The binder covers a largely acidic face of a response regulator receiver protein from Pseudomonadota, a surface made of several loops and the helices beside them. The binder is an antibody Fv, with a heavy chain (HC) and a light chain (LC). Every structure here is a prediction, and every verdict on binding is computed from the modelled interface rather than measured.

Target sequence: MSLRVLLVDDSKVSRLALTKSLRKIDESLQISEVNSADAAEQHLANENVDLMLIDFNMPERDGLELAEVVTATYPHIKQTLVTANIQDAIRERAAEMGLAFIGKPVKPEELANIIGG

Starting binder: VH: QVQLQQSGPRLVRPSQTLSLTCAISGDSISGRGVRWSWIRQSPSRGLEWLGRTRYFRAWLNDYAVSVKSRITVNPDTSRNQFTLQLNSVTPEDTALYYCARTQFYNSGSGYKRSSYWGQGTLVTVSS VL: QSALTQPASVSGSPGQSITISCTGTSSDVEYNDYFWWYQQHPDKAPKVLLYTVSKRASGVSSRFSGSKSGNTASLTISGLQAEDQADYHCSSVASGTTRVFGGGTKLTVL

In silico complex, binder last:
Amino acid sequence: MSLRVLLVDDSKVSRLALTKSLRKIDESLQISEVNSADAAEQHLANENVDLMLIDFNMPERDGLELAEVVTATYPHIKQTLVTANIQDAIRERAAEMGLAFIGKPVKPEELANIIGG
Amino acid sequence: QVQLQQSGPRLVRPSQTLSLTCAISGDSISGRGVRWSWIRQSPSRGLEWLGRTRYFRAWLNDYAVSVKSRITVNPDTSRNQFTLQLNSVTPEDTALYYCARTQFYNSGSGYKRSSYWGQGTLVTVSS
Amino acid sequence: QSALTQPASVSGSPGQSITISCTGTSSDVEYNDYFWWYQQHPDKAPKVLLYTVSKRASGVSSRFSGSKSGNTASLTISGLQAEDQADYHCSSVASGTTRVFGGGTKLTVL
């Protein structure tokens, strides 16, 4: 059974780039995309997800605000924060929440480690 | 009910710093899912979002590109207020300045978004 | 200049329906749903009508509805009433997390 990955990012360009990188690592990944934290919660209410790649910079609810809900409600989902925003406070908070953290632009080796390959 | 009360000078000289305060009653500045913003309005530019501060495990700020080099928004938890500082003002900074509270979520999944604005402070920048 | 374009004015008679458009210029606007609509009466602060394109704020009449197609959001007011005469502003996200407003639309009720 292939991994079910949810990409959460309000940028279409960022999602396309990330999808291309993920396909190079494992063509069998089941990739779904949502453009907001609210859409992510709707998706999770209806679909099983193994891994989330979450952008921090989302306008109305950020990636850490979403991750808090996901950790509480769906503790089985592995979460990775993916962002161009590399402030130490964001990195430290992500670590305290048990989230992996990847800076943009995303390096292929970092994605491969997250996928487990 | 949440209320936002603005204060600050109505006249500022060019090259000085414009400073405004927004005092909050009926809510905590550290509230969940809330953003504290400054917006200004002028006949020539309409409504213009300047920036915001918010609390989620740390204070986080976002600023409009047009003013990013000159703006600071500071929370003050002890006084339950937030301030705008806009440096090096010119007459083009003349506007009606609003503070606003926007709620995007709380603990409930069905929560509706809301936005409450202060009454506005007309600030004139001239010598 | 605003990154969101609205008509400067629209008019209608009581009981009619009118639509105000709000068009963005960036591709990110096309693919997101962060559109908000505000009503502003003279000498008053703006009041939110709609958020997330089409969701009504608390206490807002069902006469106000919203939709989006591509990079254009629309506010529709049905059953136009005298008290609907006001300025209407749209808002969305520009590049990154910054917010932008349209130039505003003056609605006149005849």
């Amino acid at each position: 059974m292939s991994l079910r990955v949810l990409l959460v990012d309000d940028s279409k360009v960022s999602r396309l780039a990330l999808t291309k990188s993920l396909r190079k690592i494992d063509e069998s990944l089941q990739i779904s995309e949502v453009n907001s934290a609210d859409a992510a919660e709707q998706h999770l209410a209806n679909e099983n997800v193994d891994l989330m790649l979450i952008d921090f910079n989302m306008p109305e609810r950020d990636g850490l605000e979403l991750a808090e809900v996901v950790t509480a409600t769906y503790p089985h989902i592995k979460q990775t924060l993916v962002t161009a925003n590399i402030q130490d406070a964001i990195r430290e908070r992500a670590a305290e929440m048990g989230l992996a953290f990847i800076g943009k632009p995303v390096k292929p080796e970092e994605l491969a480690n997250i996928i487990g390959g | 009910q949440v209320q936002l009360q603005q204060s600050g000078p109505r006249l500022v000289r060019p090259s000085q710093t414009l400073s405004l305060t927004c005092a909050i009653s009926g809510d905590s500045i550290s509230g969940r899912g809330v953003r504290w913003s400054w917006i200004r309005q002028s006949p020539s530019r309409g409504l213009e979002w300047l920036g915001r501060t918010r609390y989620f495990r740390a204070w986080l700020n976002d600023y409009a590109v047009s003013v990013k080099s000159r703006i600071t928004v500071n929370p003050d938890t002890s006084r339950n207020q937030f301030t705008l500082q806009l440096n090096s003002v010119t007459p083009e900074d003349t506007a009606l300045y609003y503070c606003a509270r926007t709620q995007f979520y709380n603990s409930g999944s069905g929560y509706k978004r809301s936005s409450y604005w202060g009454q506005g402070t007309l600030v004139t920048v001239s010598s | 200049q605003s990154a969101l374009t609205q008509p400067a004015s629209v008019s209608g008679s009581p009981g009619q329906s009118i639509t105000i458009s709000c068009t963005g210029t960036s591709s990110d606007v096309e693919y997101n749903d962060y559109f908000w609509w505000y009503q502003q009466h003279p000498d008053k602060a703006p009041k939110v009508l709609l958020y997330t394109v089409s969701k009504r704020a608390s206490g807002v009449s069902s006469r106000f509805s919203g939709s989006k197609s591509g990079n254009t959001a629309s506010l529709t007011i049905s059953g136009l009433q005298a008290e609907d005469q006001a300025d209407y502003h749209c808002s969305s996200v520009a590049s990154g997390t910054t917010r932008v407003f349209g130039g505003g639309t003056k609605l006149t009720v005849l």

Numbering runs sequentially along each chain and follows no antibody scheme. Binder residues carry HC or LC, and residues without a chain label belong to the target. Each design is made from and compared with the baseline, the best design up to that point.

## Design 1: HC N106R

HC N106, in CDR-H3, has no stable contact with the target. HC N106R is a predicted gain for binding and is carried forward. The arginine forms a salt bridge with E41, probably because it has both the reach and the charge that asparagine lacks. Its neighbours also adjust: HC F104 and HC Y111 settle against R61, while HC Y105 lets go of R61 and E65.

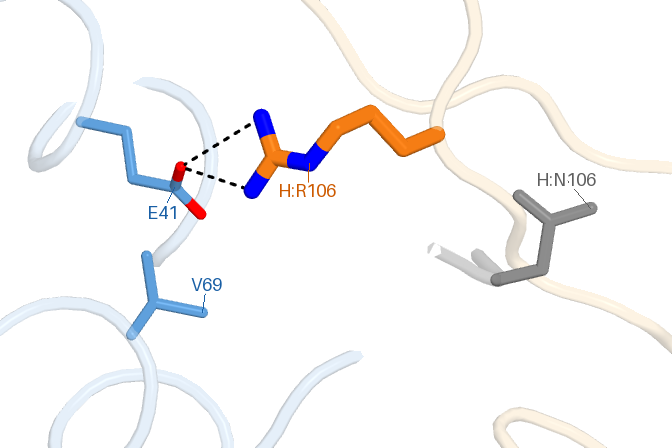
HC N106R, with the old side chain in gray laid onto the new pose, the new one in orange, and target E41 and V69 in blue. Each close-up shows one of several predicted models, with close polar atoms joined by dashes; the description keeps to bonds found in a majority of the models.

## Design 2: LC R99N

LC R99, in CDR-L3, forms a salt bridge with E60. The LC R99N variant's predicted affinity sinks far below the baseline. The complex cannot be modelled reliably, so its contacts are unknown, but a short, neutral amide is presumably a poor partner for this glutamate.

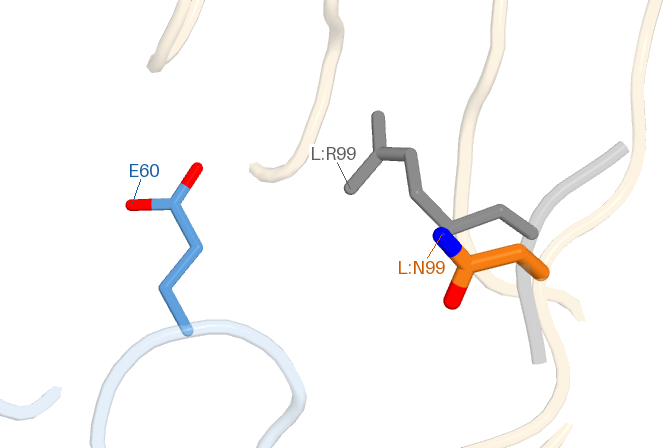
LC R99N beside target E60.

## Design 3: HC Y111W

HC Y111, in CDR-H3, rests against E41 and R61. The computed verdict on HC Y111W is an improved binder, which becomes the baseline. Tryptophan keeps those partners, extends to D38 and hydrogen-bonds to E41. The indole likely suits this spot because it offers a broader face to the target's side chains along with an NH for the carboxylate.

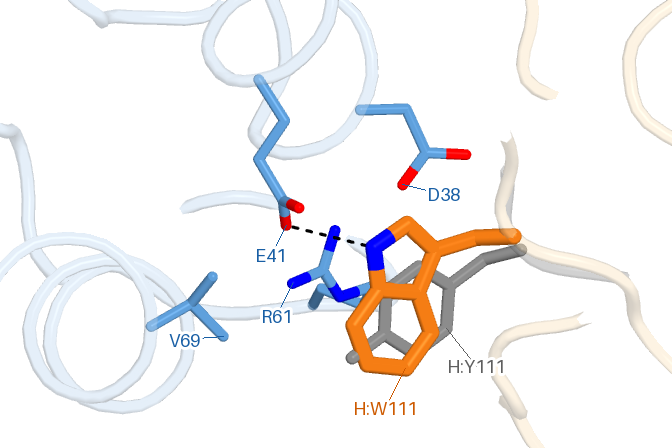
HC Y111W among target D38, E41, R61 and V69.

## Design 4: HC G108D/W111E

Both changes fall in CDR-H3, where HC G108 makes no lasting contact and HC W111 lies against D38, E41 and R61. With HC G108D/W111E in place, predicted binding is far weaker than for the baseline, and no dependable binding mode emerges. Added negative charge near D38 and E41 is a plausible cause, but it cannot be separated from the loss of the indole or of glycine's flexibility.

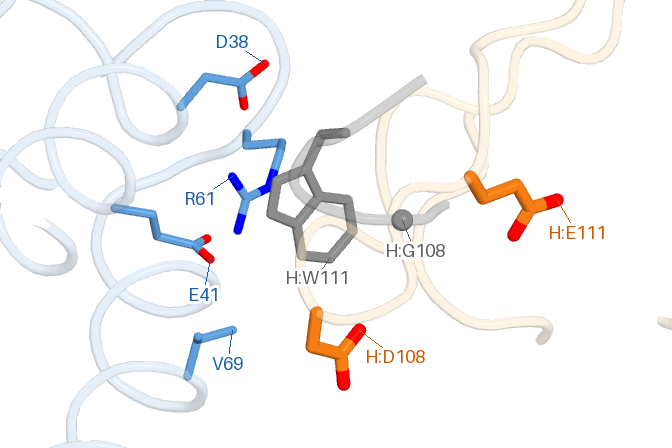
HC G108D/W111E laid onto the earlier design's pose, with target D38, E41, R61 and V69.

## Design 5: HC W111L

Here HC W111, which covers D38, E41 and R61 and hydrogen-bonds to E41, changes alone. Adding HC W111L to the binder is expected to make binding much weaker. Leucine still meets D38 and E41 but loses R61 and the hydrogen bond, and LC Y31 comes away from K12. Hydrophobic character alone appears to be no substitute for the ring's breadth and polar group.

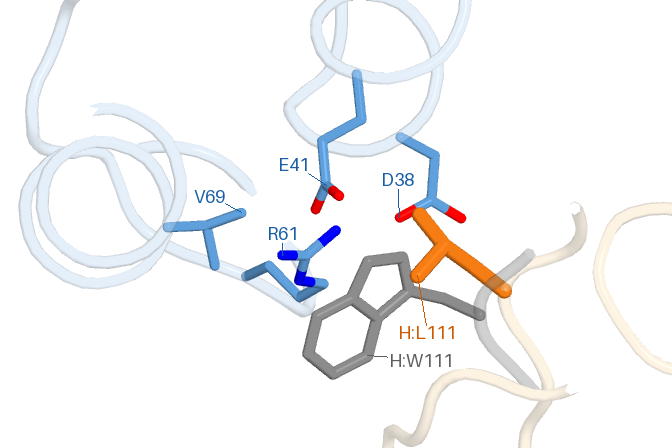
HC W111L with target D38, E41, R61 and V69.

## Design 6: HC R113N

HC R113, in CDR-H3, forms salt bridges with D38 and E60. HC R113N is a large predicted loss for binding. The variant finds no trustworthy placement on the target. Asparagine can donate hydrogen bonds, but it probably can neither span these carboxylates nor offset their charge.

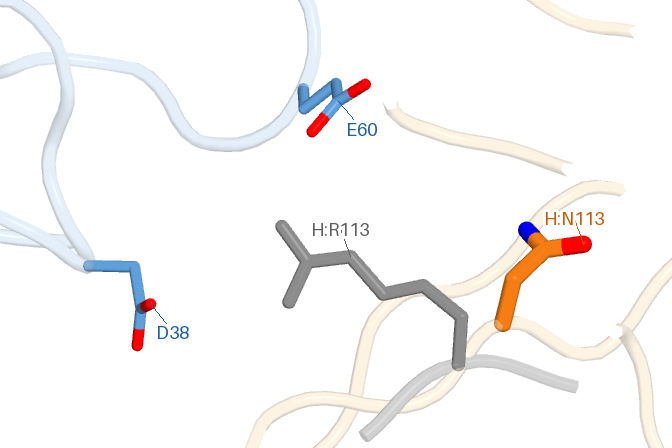
HC R113N with target D38 and E60.

## Design 7: HC R113G

The same arginine, still paired with D38 and E60 in the baseline, now becomes glycine. The HC R113G variant's modelled affinity falls far below the baseline, again without a reliable complex. Since a polar side chain and no side chain fare alike, the likely requirement is arginine's charge and length.

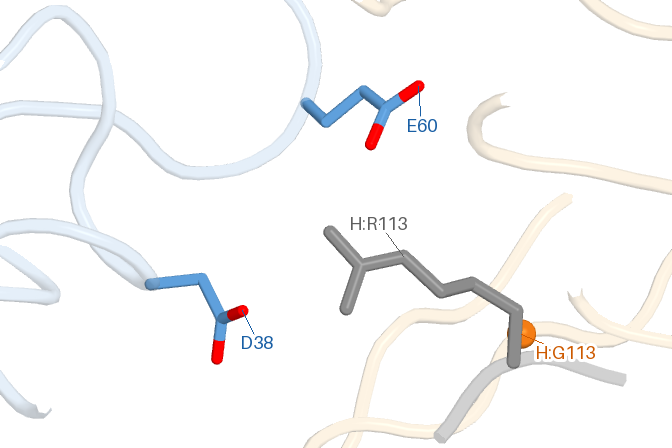
HC R113G with target D38 and E60.

## Design 8: HC A58R

HC A58, in CDR-H2, only grazes R93. For HC A58R, the predicted verdict is an impaired binder. The new arginine sits close to the positive charge of R93, and neighbouring HC R57 loses a salt bridge with E96. Repulsion is the likely reason: the surface is acidic overall, but the nearest partner here is basic.

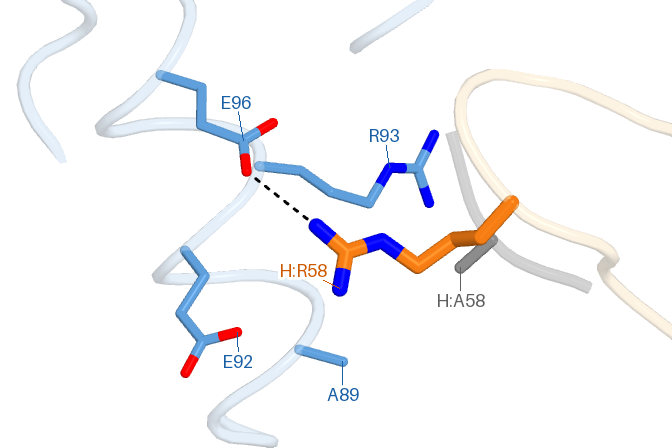
HC A58R near target A89, E92, R93 and E96.

## Design 9: HC R54N/LC V93I

HC R54, in CDR-H2, forms a salt bridge with D62, and LC V93, in CDR-L3, leans on P59. With HC R54N/LC V93I in place, computed binding is much weaker than for the baseline. The binder's position is too uncertain to read contacts from. Removing the charge pair may be responsible, as may crowding P59 with a larger side chain, but neither change is tested alone.

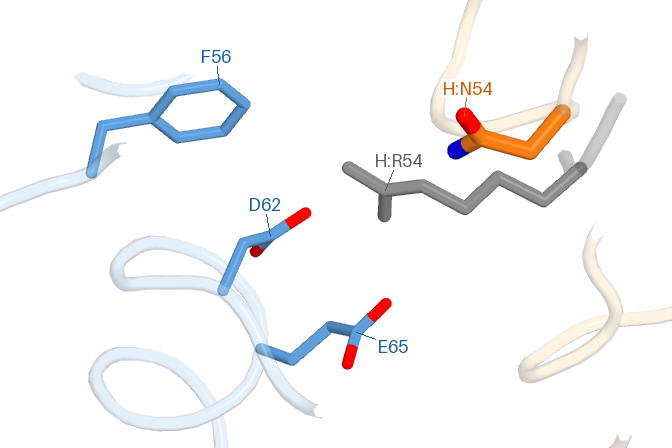
HC R54N with target F56, D62 and E65.

## Design 10: HC R57P

HC R57, in CDR-H2, forms salt bridges with E68 and E96, lies along R93 and hydrogen-bonds to it through the backbone. Adding HC R57P is predicted to make binding tighter, and the change joins the baseline. Proline gives up those bonds and merely brushes R93, while HC F56 loses its packing against E65 and E68. The contacts do not explain the gain. Proline may stiffen the loop in a useful shape, or the change may relieve like-charge strain beside R93.

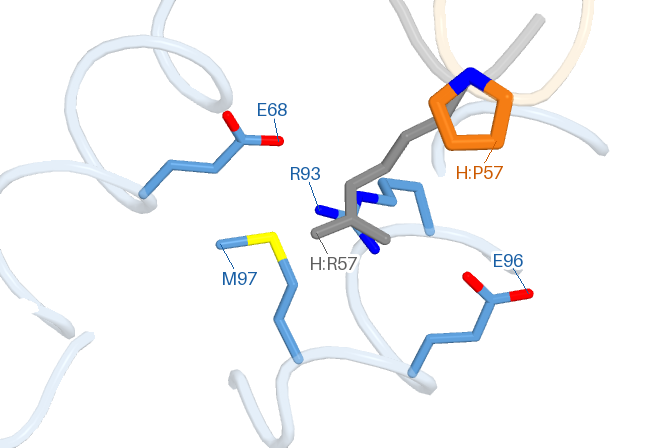
HC R57P with target E68, R93, E96 and M97.

## Design 11: HC W111L

In the baseline that now carries HC P57, HC W111 hydrogen-bonds to E41 and rests on E41 and R61. HC W111L is again a predicted loss for binding, though less severe than before. Leucine touches D38 and R61 this time but loses E41. In neither background does it hold E41 and R61 together, which may be why tryptophan does better.

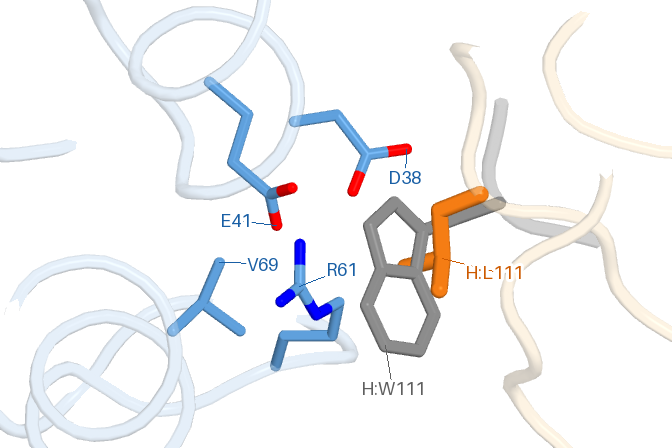
HC W111L alongside target D38, E41, R61 and V69.

## Design 12: LC W36N

LC W36, in CDR-L1, lies against E60 and hydrogen-bonds to it. The LC W36N variant's affinity is expected to drop far below the baseline. Asparagine scarcely reaches E60, and HC R113 loses its salt bridge with D38, although HC W111 picks up V69 and LC Y34 picks up S36. The indole probably both holds E60 and helps organize the charged groups around it.

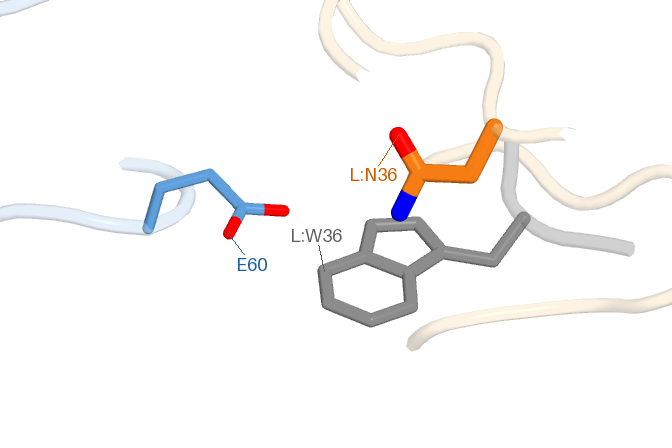
LC W36N beside target E60.

## Design 13: HC R52Q/LC R99Y

HC R52, in CDR-H2, has no consistent contact in this baseline, while LC R99 pairs with E60. The computed verdict on HC R52Q/LC R99Y is a severely impaired binder. The glutamine stays unengaged, and the tyrosine only skims P59 and E60. LC K55 replaces HC R113 as the salt-bridge partner of D38. Design 2 makes the loss of LC R99 the likelier cause, though the HC change may contribute.

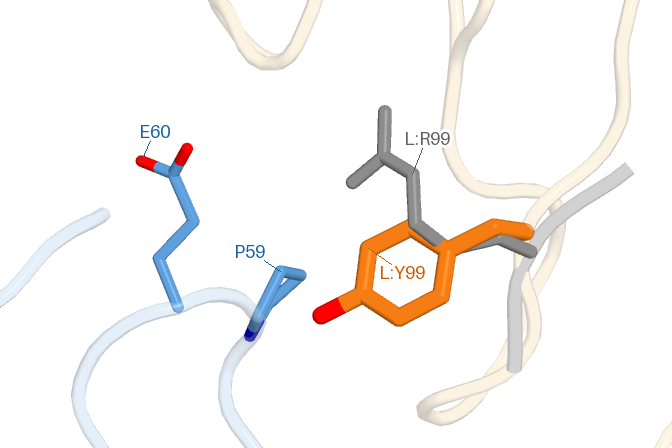
LC R99Y with target P59 and E60.

## Design 14: HC R35L/L60T

HC R35, in CDR-H1, forms a salt bridge with E65 and a hydrogen bond to the E60 backbone. HC L60, in CDR-H2, lightly touches target F56 and Q87. With HC R35L/L60T in place, predicted binding is stronger than for the baseline, and both changes are kept.

HC L35 makes only glancing contact with P59, while HC T60 hydrogen-bonds to N85. CDR-H2 also resettles: HC R52 packs against P59, HC R54 trades its D62 salt bridge for a hydrogen bond to N57, and HC F56 leaves L64 and R93. The gain may come from the threonine hydroxyl or from this wider adjustment, and neither change can take the credit alone.

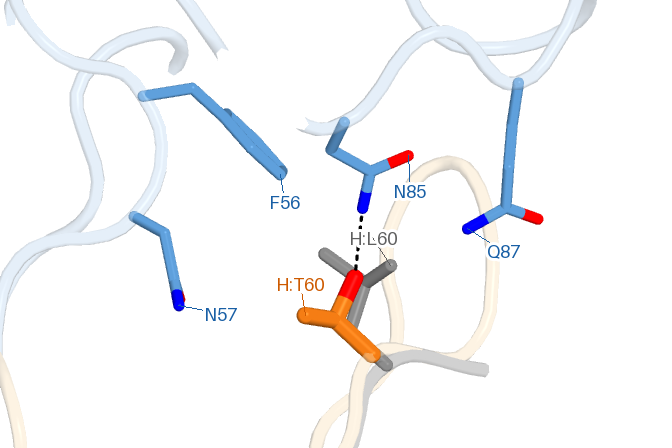
HC L60T, with the old binder laid onto the new pose, near target F56, N57, N85 and Q87.

## Design 15: HC R106A/LC Y34N

HC R106 pairs with E41. LC Y34, in CDR-L1, nestles among D10, S36, P59 and E60 and hydrogen-bonds to the N35 backbone. Adding HC R106A/LC Y34N is expected to make binding far weaker, and it yields no credible model of the complex. A charge pair and a broad aromatic surface disappear together, so both losses may matter, in unknown shares.

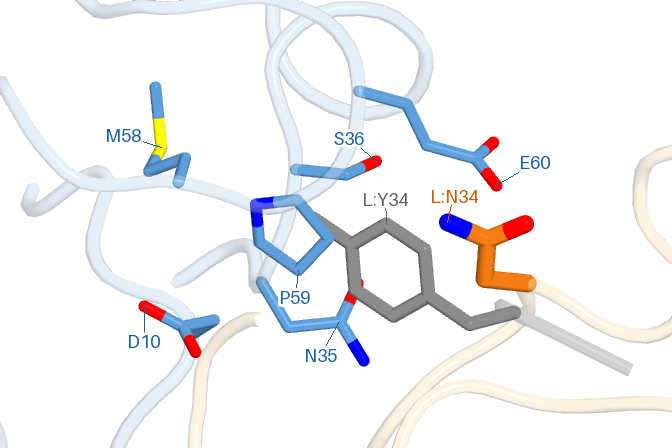
LC Y34N among target D10, N35, S36, M58, P59 and E60.

## Design 16: HC R52M

HC R52 now lies against P59 and hydrogen-bonds to its backbone. HC R52M is a modelled loss for binding. Methionine hardly touches P59, and HC P57 loses the packing it has acquired against L64, A89 and I90, although HC F56 regains L64. Methionine's side chain cannot donate a hydrogen bond, which may leave CDR-H2 less well seated.

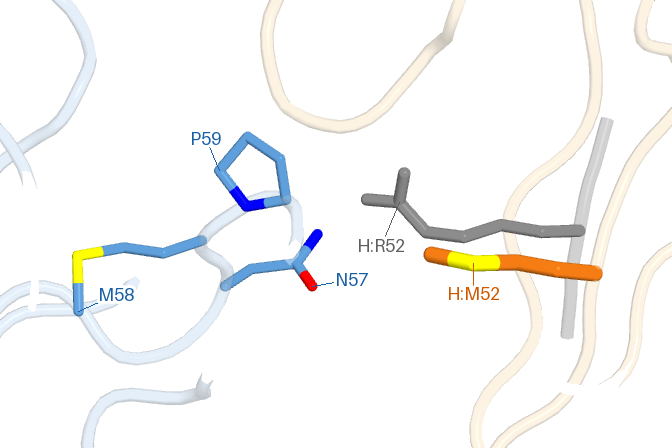
HC R52M with target N57, M58 and P59.

## Design 17: HC R32W

HC R32, in CDR-H1, runs along E65 and forms a salt bridge with E68. The HC R32W variant's predicted affinity sinks below the baseline. Tryptophan lies against E65 and E68 and hydrogen-bonds to D62, but the salt bridge is gone. On this acidic helix, positive charge seems to be worth more than added aromatic surface.

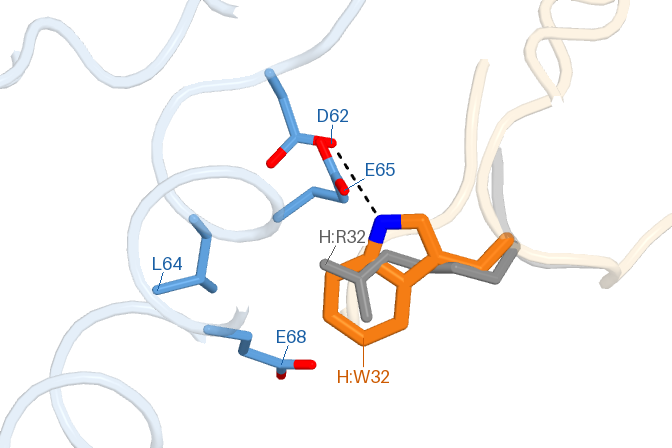
HC R32W with target D62, L64, E65 and E68.

## What the target favors

The best overall is design 14, which carries HC R35L/R57P/L60T/N106R/Y111W and an unchanged LC. It is predicted to bind far better than the start, and its interface is modelled with confidence.

Final binder: VH: QVQLQQSGPRLVRPSQTLSLTCAISGDSISGRGVLWSWIRQSPSRGLEWLGRTRYFPAWTNDYAVSVKSRITVNPDTSRNQFTLQLNSVTPEDTALYYCARTQFYRSGSGWKRSSYWGQGTLVTVSS VL: QSALTQPASVSGSPGQSITISCTGTSSDVEYNDYFWWYQQHPDKAPKVLLYTVSKRASGVSSRFSGSKSGNTASLTISGLQAEDQADYHCSSVASGTTRVFGGGTKLTVL

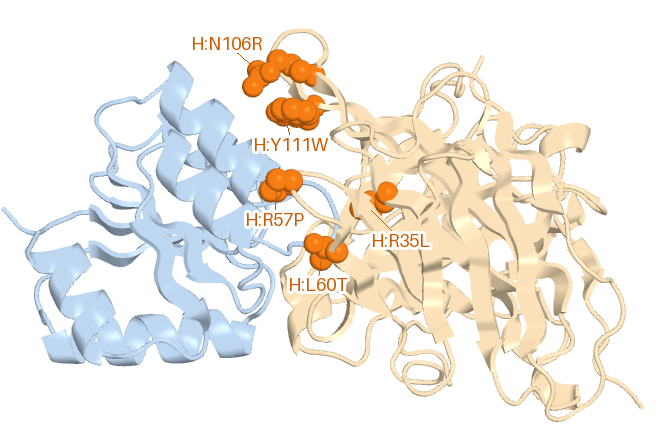
The whole final complex, with the target in pale blue, the binder in pale orange and the side chains that differ from the start as orange spheres.

Above all, the predictions favor surrounding E60 with long, positive side chains and an aromatic hydrogen-bond donor. HC R113, LC R99 and LC W36 fill these roles, and each single replacement tried brings a large predicted loss. Next door, P59 is better served by arginine than by methionine at HC 52. LC Y34 and HC R54 engage the same loop and are prudent to keep, though they are changed only alongside other residues.

On the acidic helices, the predictions favor arginine at HC 106 for E41 and at HC 32 for E68, with tryptophan at HC 111 spanning E41 and R61. Toward R93 and N85, they favor compact, neutral residues: proline at HC 57, and threonine at HC 60 when paired with leucine at HC 35.

The changes to avoid, by these predictions, are neutral replacements for the arginines at E60, a small side chain at LC 36, leucine at HC 111, the acidic pair at HC 108 and HC 111, and added positive charge beside R93. A salt bridge alone does not make a residue essential, since HC R35 and HC R57 both give theirs up in designs predicted to bind better.